# Substitution Analysis of a Three-Helix Minibinder Against a Mosquito Gag-Domain Protein

The target is a Retrotrans_gag domain-containing protein from *Anopheles*.

Target sequence: MGPELNNAFKFLVTPKQPEEIPYEDLRKTLENHFDRKKNKFVESVKFRNIVQQKGETIAQFVLRLKQGAAYCEYETFLDRMLIEQMLHGMEARDICDEIIAKNPSTFKEAFDIALALEATRNT

Starting design, which serves as the first working design: MSEEELIEKIFSLMRKALDLIERGESRESVLRIFMEAFEILRQNPDSRRLNRVARDVMEDVYTVYLRANQ

The predicted pose of the binder on its target:
Amino acid sequence: MGPELNNAFKFLVTPKQPEEIPYEDLRKTLENHFDRKKNKFVESVKFRNIVQQKGETIAQFVLRLKQGAAYCEYETFLDRMLIEQMLHGMEARDICDEIIAKNPSTFKEAFDIALALEATRNT
Amino acid sequence: MSEEELIEKIFSLMRKALDLIERGESRESVLRIFMEAFEILRQNPDSRRLNRVARDVMEDVYTVYLRANQ
Repeated sequence: MGPELNNAFKFLVTPKQPEEIPYEDLRKTLENHFDRKKNKFVESVKFRNIVQQKGETIAQFVLRLKQGAAYCEYETFLDRMLIEQMLHGMEARDICDEIIAKNPSTFKEAFDIALALEATRNT
Repeated sequence: MSEEELIEKIFSLMRKALDLIERGESRESVLRIFMEAFEILRQNPDSRRLNRVARDVMEDVYTVYLRANQ
């Protein structure tokens, strides 16, 4: 088998050269190729920076929180971490204060309170 | 697809469902997105993190759907 067929075979099992790939595709390709393990503390640092964006609903914000928490390994502390980050990052401070006053014991309870109060404000 | 990519796809579907709900789009269009998400879970029954995270976030979005549609 000639050198060019050997090179073609190597090309089939080796992806495109990194410099030919847009940055975001390159990042994803490298992550998949090297099988990088998520670091729970790195993910936790990112999670603690997630705050509600302008124009983002509570439900949209919570999706970002739960996606961000997926690799944090909070285990039994997950509900507490979600409640605290939602309260810290949410835009509506009056809703935040009402949730604190109700002292929810689960994230689902806190989320349901937030949704109800947001709906009242937007009616 | 990797577990991470499947989780990203679930959240992408749930963001799309939220957008439809918030714009008042048809109930059918929202429920079709849930069906697509359930198909991903059906095809990956052994991926524990995917199934746990996906079912949890799908419940949240379904709560929003029910509130919007009485």

No experimental measurements inform this section; every structure and every effect on binding is a computational prediction.

## 1. E4K, E8T and R67E

Round 1 combines E4K and E8T in helix 1 with R67E in helix 3, and the trio is predicted to be very harmful. In the working design, binder Glu4 packs against target Lys38 and forms a salt bridge with it, Glu8 only grazes Gln67, and Arg67 packs against Leu115. The variant has no reliable predicted pose, so its own contacts cannot be read. One possible factor is that Glu67 is shorter than arginine and may cover less of Leu115. The working design is unchanged.

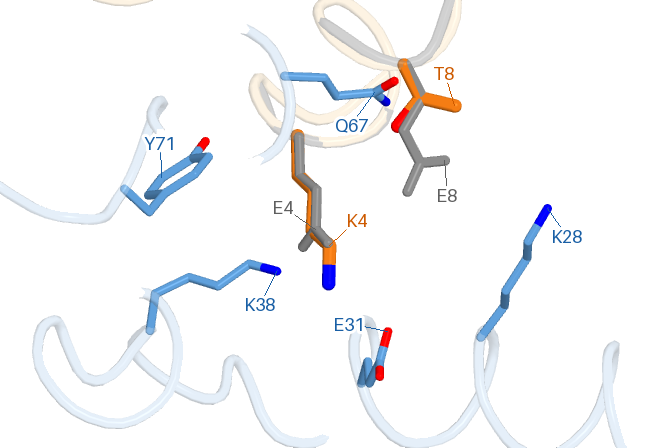
*Close-up of E4K and E8T, with the variant laid onto the earlier design's pose: old side chains gray, new ones orange, and target residues, including Lys38, Gln67 and Tyr71, blue. The close-ups each come from a single predicted structure, whose polar contacts are dashed; the description keeps to bonds found in a majority of the models.*

## 2. R15W, L18D and T63I

The next substitutions are R15W and L18D in helix 1 and T63I in helix 3. Together they make a far poorer predicted binder. Arg15 packs on target Leu63 and hydrogen-bonds to Gln67; Leu18 packs on Ala59, Gln60 and Leu63; Thr63 lightly touches Lys108, Asp112 and Leu115. The model does not settle on a trustworthy placement for the variant. L18D probably contributes, since it puts a negative charge where a greasy side chain meets Ala59 and Leu63. None of the three is kept.

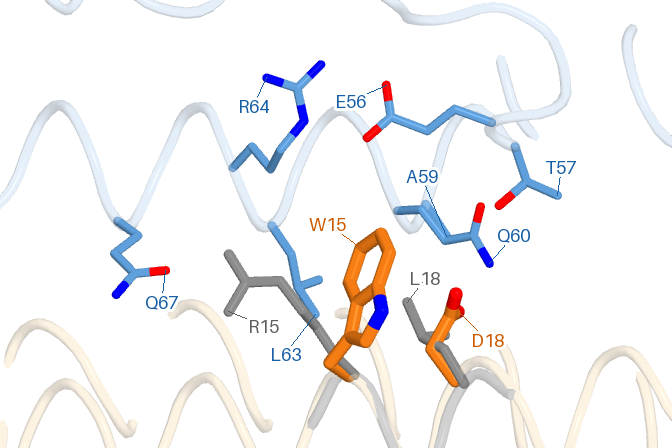
*Close-up of R15W and L18D, with the variant laid onto the earlier design's pose, near target Ala59, Gln60, Leu63 and Gln67.*

## 3. F11N and R49M

Round 3 pairs F11N in helix 1 with R49M in helix 3, and it comes out far behind in the prediction. Phe11 packs on target Leu63, Lys66 and Gln67. Arg49 packs on Tyr71, and its side chain hydrogen-bonds to the backbone of Ala70. How the variant would sit on the target is uncertain. A likely factor is that asparagine is smaller and polar, a weak substitute for an aromatic ring against Leu63. The two losses cannot be separated, and the working design stands.

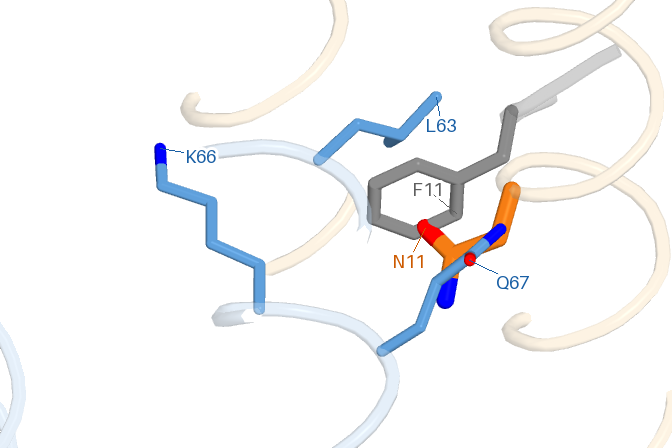
*Close-up of F11N beside target Leu63, Lys66 and Gln67.*

## 4. R15D, V64W and R67L

Here R15D changes helix 1, while V64W and R67L change helix 3. The calculation strongly disfavors the set. Arg15 contacts target Leu63 and Gln67, whereas Val64 and Arg67 both pack on Leu115. No dependable pose emerges for the variant. Tryptophan is much larger than valine, so Trp64 may simply not fit in the space beside Leu115, though R15D or R67L could matter as much. The earlier residues remain.

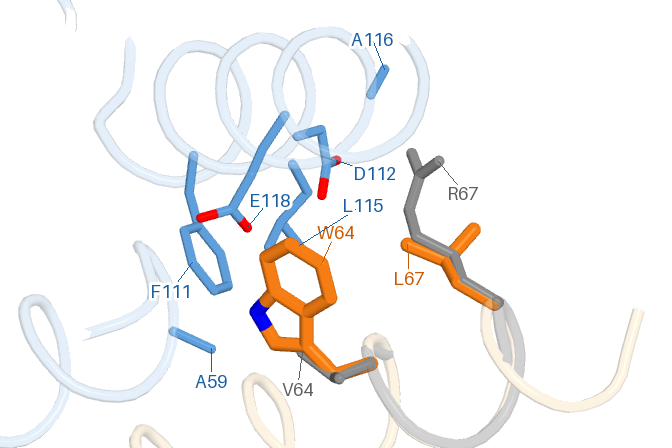
*Close-up of V64W and R67L, with the variant laid onto the earlier design's pose, near target Ala59, Phe111, Leu115 and Ala116.*

## 5. E8A, L18F and R67A

Round 5 brings E8A and L18F in helix 1 and R67A in helix 3, for a large predicted loss. Glu8 has little to lose, as it makes only slight contact with target Gln67. Leu18 sits against Ala59, Gln60 and Leu63, and Arg67 against Leu115. The variant's arrangement on the target cannot be predicted with confidence. Phenylalanine may be too bulky for the place leucine occupies, but this round does not isolate it. The working design carries on as before.

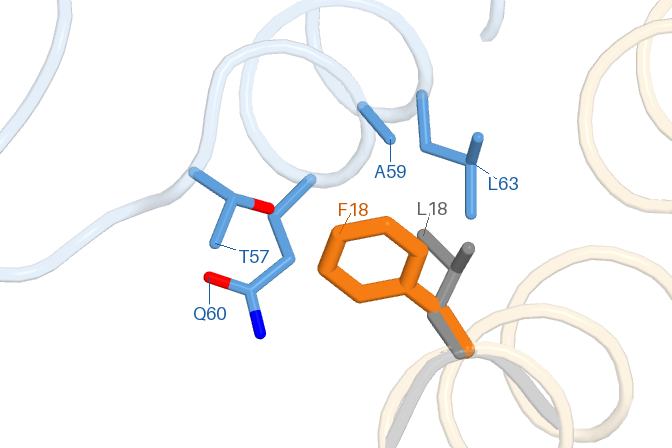
*Close-up of L18F, with the variant laid onto the earlier design's pose, near target Thr57, Ala59, Gln60 and Leu63.*

## 6. E4Q, E39Q and V57A

E4Q lies in helix 1, E39Q in helix 2 and V57A in helix 3. The combination is a far better predicted binder and becomes the working design. Its contacts do not explain why. Gln4 still packs on target Lys38 but loses the salt bridge that Glu4 made; residue 39 has no steady target contact before or after; Ala57 only brushes Leu63, where Val57 packed on it. On paper the interface shrinks, so the source of the gain stays open, and no single substitution can claim it.

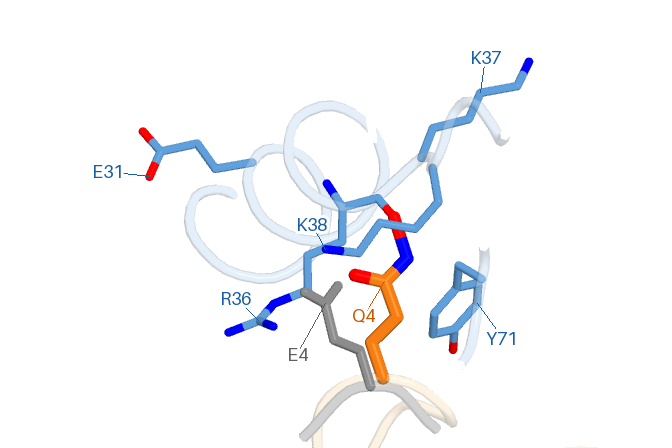
*Close-up of E4Q near target Lys38 and Tyr71.*

## 7. I7L, F11Y and D56K

Round 7 tests I7L and F11Y in helix 1 with D56K in helix 3, and is predicted to be very harmful. In the working design, Ile7 packs on target Tyr71, Phe11 on Leu63, Lys66 and Gln67, and Asp56 both packs on Lys66 and forms a salt bridge with it. The variant's pose is too uncertain to interpret. D56K offers the plainest suspicion: it sets a positive charge against Lys66 in place of an attractive negative one. All three original residues stay.

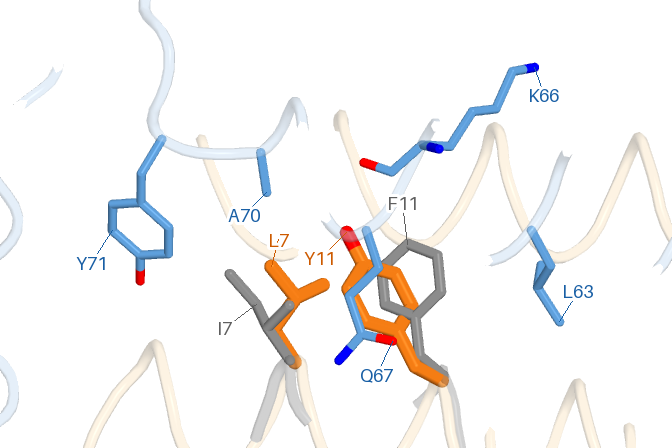
*Close-up of I7L and F11Y, with the variant laid onto the earlier design's pose, near target Leu63, Lys66, Gln67 and Tyr71.*

## 8. F11Q and R15L

Both substitutions, F11Q and R15L, fall in helix 1, and the pair comes out far behind the working design in the prediction. Phe11 packs on target Leu63, Lys66 and Gln67, while Arg15 packs on Leu63 and hydrogen-bonds to Gln67. The variant yields no pose worth reading. Glutamine lacks the aromatic, nonpolar surface of phenylalanine, which may cost packing against Leu63. R15L also removes a polar group, so the blame remains shared, and neither change is adopted.

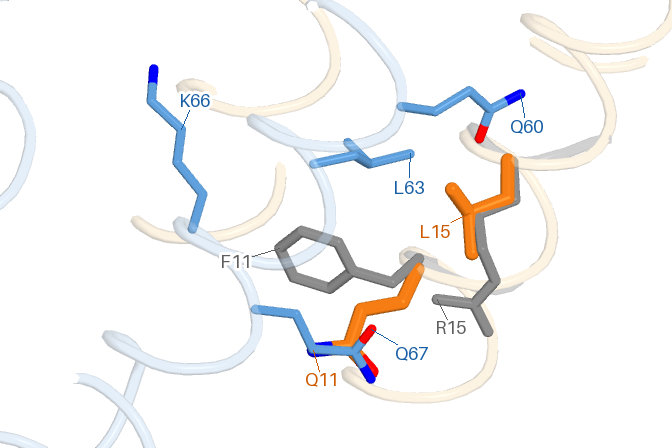
*Close-up of F11Q and R15L, with the variant laid onto the earlier design's pose, near target Gln60, Leu63, Lys66 and Gln67.*

## 9. M14L, R15E and A57L

M14L and R15E in helix 1 join A57L in helix 3, and the calculation strongly disfavors them. This time the contacts can be compared. Leu14 and Glu15 merely skim target Leu63, and the hydrogen bond from residue 15 to Gln67 is gone. Leu57 does gain packing on Leu63 and Lys66, and Val64 gains packing on Ala59. Meanwhile Glu3 and Ile7 lose Tyr71, and Gln4 loses Lys38. Perhaps the added bulk at position 57 costs more elsewhere than it earns locally. Ala57 stays, as do Met14 and Arg15.

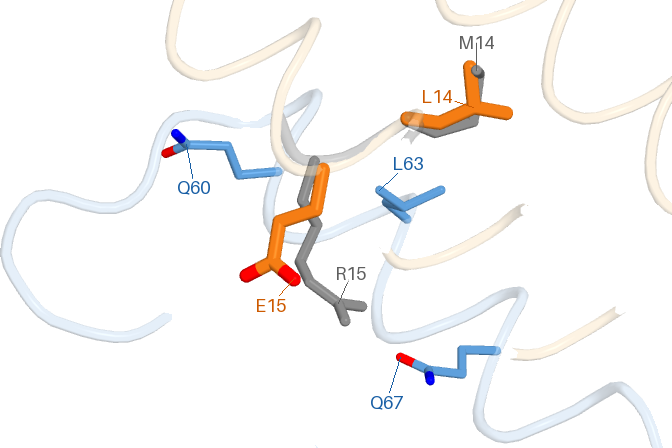
*Close-up of M14L and R15E near target Gln60, Leu63 and Gln67.*

## 10. E3P, F11N and D60T

Round 10 places E3P and F11N in helix 1 and D60T in helix 3; the result is a large predicted loss. Glu3 hydrogen-bonds to target Tyr71, Phe11 packs on Leu63, Lys66 and Gln67, and Asp60 packs on Lys66 and Phe111 while forming a salt bridge with Lys66. The variant cannot be placed reliably. Threonine carries no charge, so D60T gives up the attraction to Lys66, a plausible part of the loss. The working design is retained.

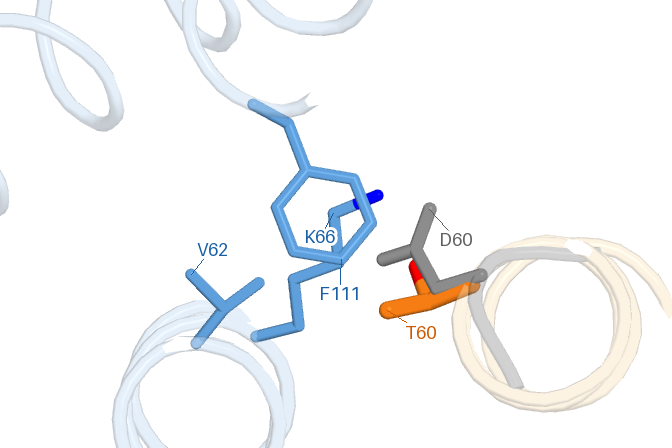
*Close-up of D60T, with the variant laid onto the earlier design's pose, near target Val62, Lys66 and Phe111.*

## 11. R15M, E22K and D60E

R15M and E22K alter helix 1, and D60E alters helix 3. As a group they make a much poorer predicted binder. Arg15 holds target Leu63 and Gln67, Glu22 packs on and hydrogen-bonds to Thr57, and Asp60 engages Lys66 and Phe111. No firm pose is available for the variant. D60E keeps the negative charge, so charge loss cannot be the trouble there. R15M, by contrast, drops the polar group that bonds to Gln67, which may contribute. Nothing is carried forward.

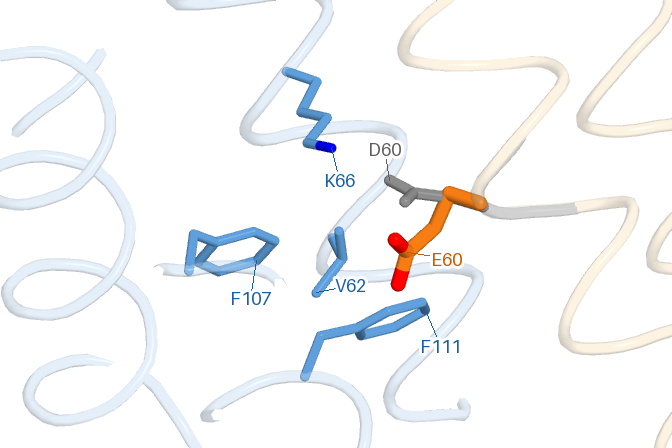
*Close-up of D60E, with the variant laid onto the earlier design's pose, near target Val62, Lys66, Phe107 and Phe111.*

## 12. E5M, L18F and R49E

Round 12 consists of E5M and L18F in helix 1 and R49E in helix 3, and is predicted to be very harmful. Glu5 hydrogen-bonds to target Asn32, Leu18 packs on Ala59, Gln60 and Leu63, and Arg49 reaches the backbone of Ala70 and packs on Tyr71. Where the variant would bind is unclear. R49E swaps a positive side chain for a negative one, which may be unsuited to this contact. L18F appears in a large loss for the second time, again in company. The working design holds.

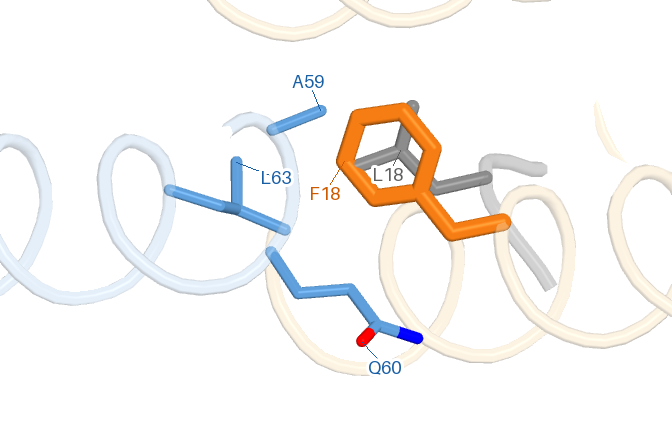
*Close-up of L18F near target Ala59, Gln60 and Leu63.*

## 13. Q4R and A68R

Q4R in helix 1 and A68R in helix 3 come out far ahead in the prediction, and both enter the working design. Gln4 packs only on target Lys38. Arg4 packs on Lys38 and Tyr71, forms a salt bridge with Glu43, and hydrogen-bonds to Tyr71 through its own backbone. It also lies close to the like charge of Lys38, which evidently does not prevent the gain. The new salt bridge may help, but Arg68 arrives alongside it and, like Ala68, has no steady target contact.

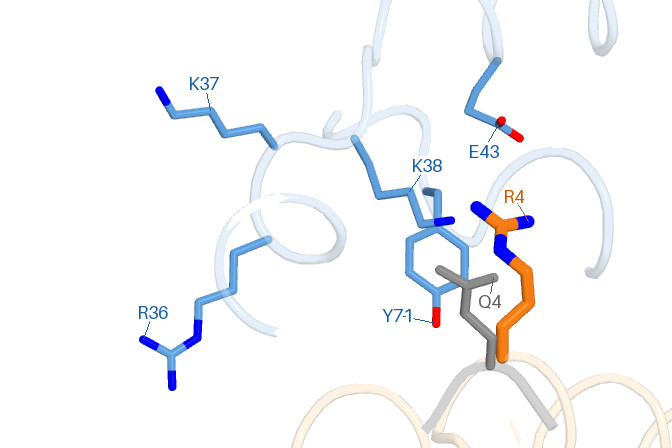
*Close-up of Q4R near target Lys38, Glu43 and Tyr71.*

## 14. R4E, N51H and A57V

R4E is in helix 1; N51H and A57V are in helix 3. Their combination is a large predicted loss. Glu4 keeps its packing on target Tyr71 but loses Lys38 and the salt bridge with Glu43. Residue 51 touches nothing steadily in either version. Val57 packs on Leu63, and Glu22 gains packing on Gln60, yet Glu3 and Ile7 lose Tyr71 and Met14 loses Leu63. As in round 9, a larger residue at 57 may disturb more than it adds. Arg4, Asn51 and Ala57 remain.

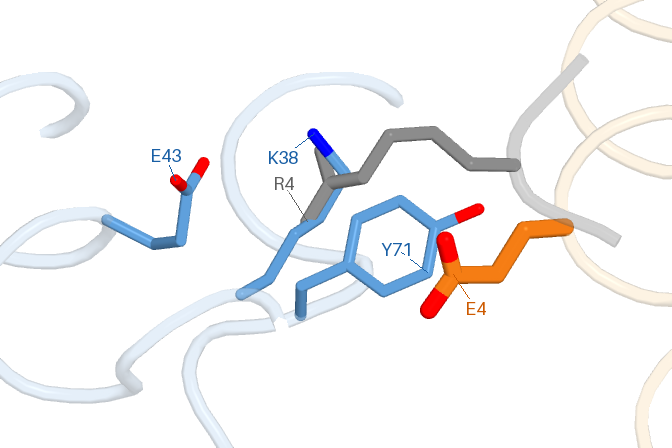
*Close-up of R4E near target Lys38, Glu43 and Tyr71.*

## 15. L31G, M35A and R49K

L31G and M35A sit in helix 2, and R49K in helix 3. The set is a better predicted binder, by a plain margin, and becomes the working design. Residues 31 and 35 have no steady target contact before or after. Lys49 preserves what Arg49 did: its side chain hydrogen-bonds to the backbone of Ala70 and packs on Tyr71. Glu3 loses its hydrogen bond to Tyr71. These contacts explain why R49K can be tolerated, since both residues are long and positive, but not where the gain comes from.

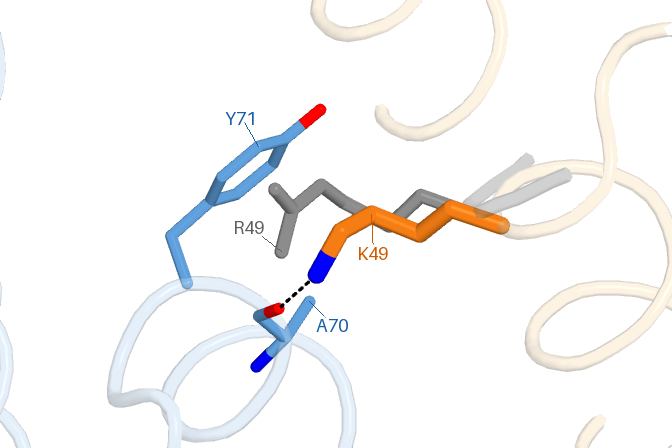
*Close-up of R49K near target Ala70 and Tyr71.*

## 16. R15K and L18I

Round 16 makes two conservative substitutions in helix 1, R15K and L18I, and the pair is predicted to be harmless, with essentially no change. Lys15 keeps the hydrogen bond to target Gln67. Ile18 still packs on Ala59 and Leu63, though no longer on Gln60, and Val64 gains Ala59. Arg4 loses its salt bridge with Glu43, so that bridge looks less than essential. Similar size and polarity probably account for the tolerance. With no advantage shown, the working design keeps Arg15 and Leu18.

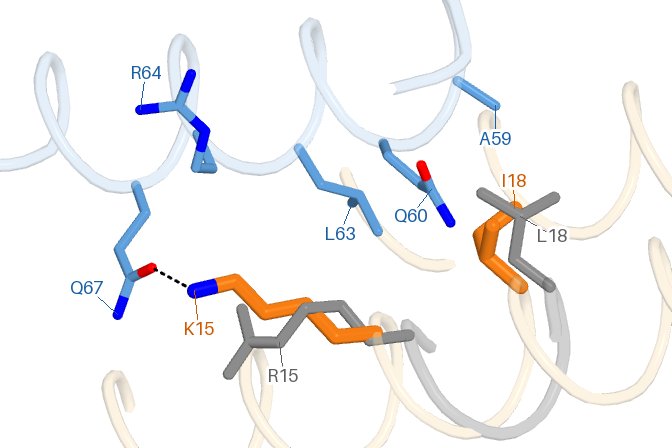
*Close-up of R15K and L18I near target Ala59, Gln60, Leu63 and Gln67.*

## 17. R4E, R15Q and Q39E

With R4E and R15Q in helix 1 and Q39E in helix 2, the prediction barely moves; the variant is level with the working design. Glu4 packs on target Lys38 and Tyr71 and exchanges the salt bridge with Glu43 for one with Lys38, a swap that may explain why the charge reversal is tolerated. The side chain of Gln15 hydrogen-bonds to the backbone of Gln60 and packs on Gln60 and Leu63. Residue 39 still lacks steady contact, and Glu22 loses Thr57. The substitutions are not carried forward.

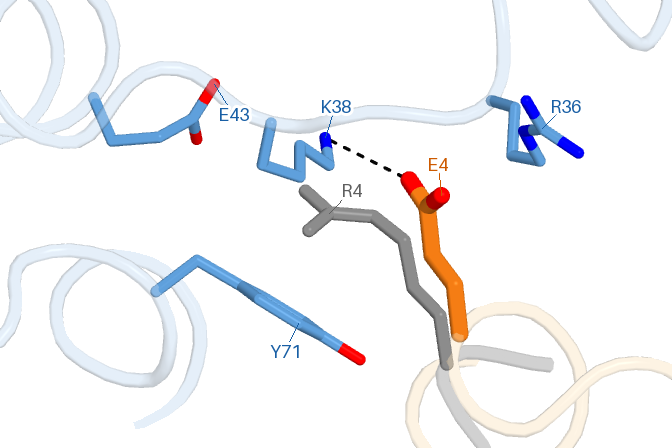
*Close-up of R4E near target Lys38, Glu43 and Tyr71.*

## 18. F11L, M14I and T63Y

F11L and M14I in helix 1 accompany T63Y in helix 3, and the calculation disfavors the trio by a large margin. Phe11 packs on target Leu63, Lys66 and Gln67, Met14 packs on Leu63, and Thr63 lightly touches Lys108, Asp112 and Leu115. The variant's pose is not predicted dependably. Leucine is nonpolar but lacks the aromatic ring, which hints that greasiness alone may not suffice at position 11. The working design is unchanged.

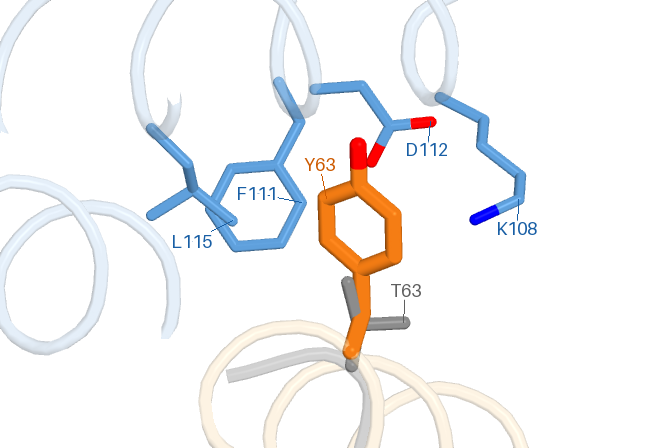
*Close-up of T63Y, with the variant laid onto the earlier design's pose, near target Lys108, Phe111, Asp112 and Leu115.*

## The final design

The best design overall is the one reached in round 15, predicted to bind far better than the start. It carries E4R, L31G, M35A, E39Q, R49K, V57A and A68R.

Final design: MSERELIEKIFSLMRKALDLIERGESRESVGRIFAEAFQILRQNPDSRKLNRVARDAMEDVYTVYLRRNQ

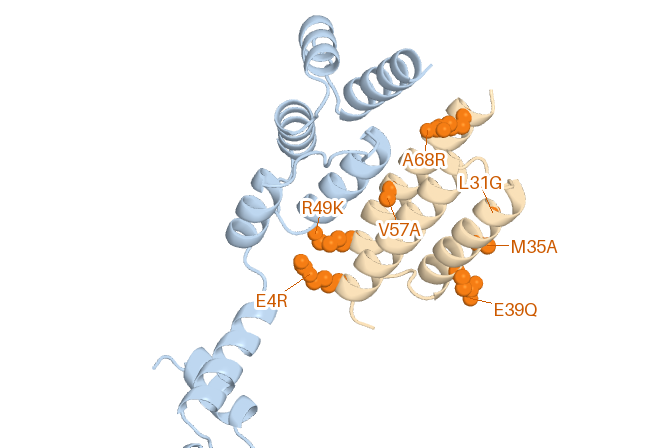
*The whole final complex, with the target pale blue, the binder pale orange, and the side chains that differ from the start shown as orange spheres.*

## What this target wants from a binder

The predictions favor a nonpolar core on helix 1 facing target Leu63. Position 11 is best kept as phenylalanine: asparagine, glutamine, tyrosine and leucine all appear in large losses, though never alone. Position 18 suits a medium-sized aliphatic residue, leucine or isoleucine; aspartate and phenylalanine are better avoided. Met14 also belongs to this core, and neither leucine nor isoleucine accompanies a gain there.

Around the core, polarity and charge matter. Position 15 accepts arginine, lysine or glutamine, while acidic and nonpolar replacements occur only in losing sets. Asp56 and Asp60 both pair with target Lys66 and are worth keeping; even D60E falls in a losing group. Position 49 favors a long, positive side chain that reaches the backbone of Ala70 and packs on Tyr71.

On helix 3, small Ala57 is the safer choice, since valine and leucine there gain local contact but come with large losses. Val64 and Arg67 cover Leu115, and no replacement tried at either is favored. Position 4 is more permissive: arginine and glutamate give level predictions in the latest background.

Finally, the gains include changes at positions 31, 35, 39 and 68, which make no steady target contact. Their individual effects remain untested, and a count of interface contacts would not have foreseen them.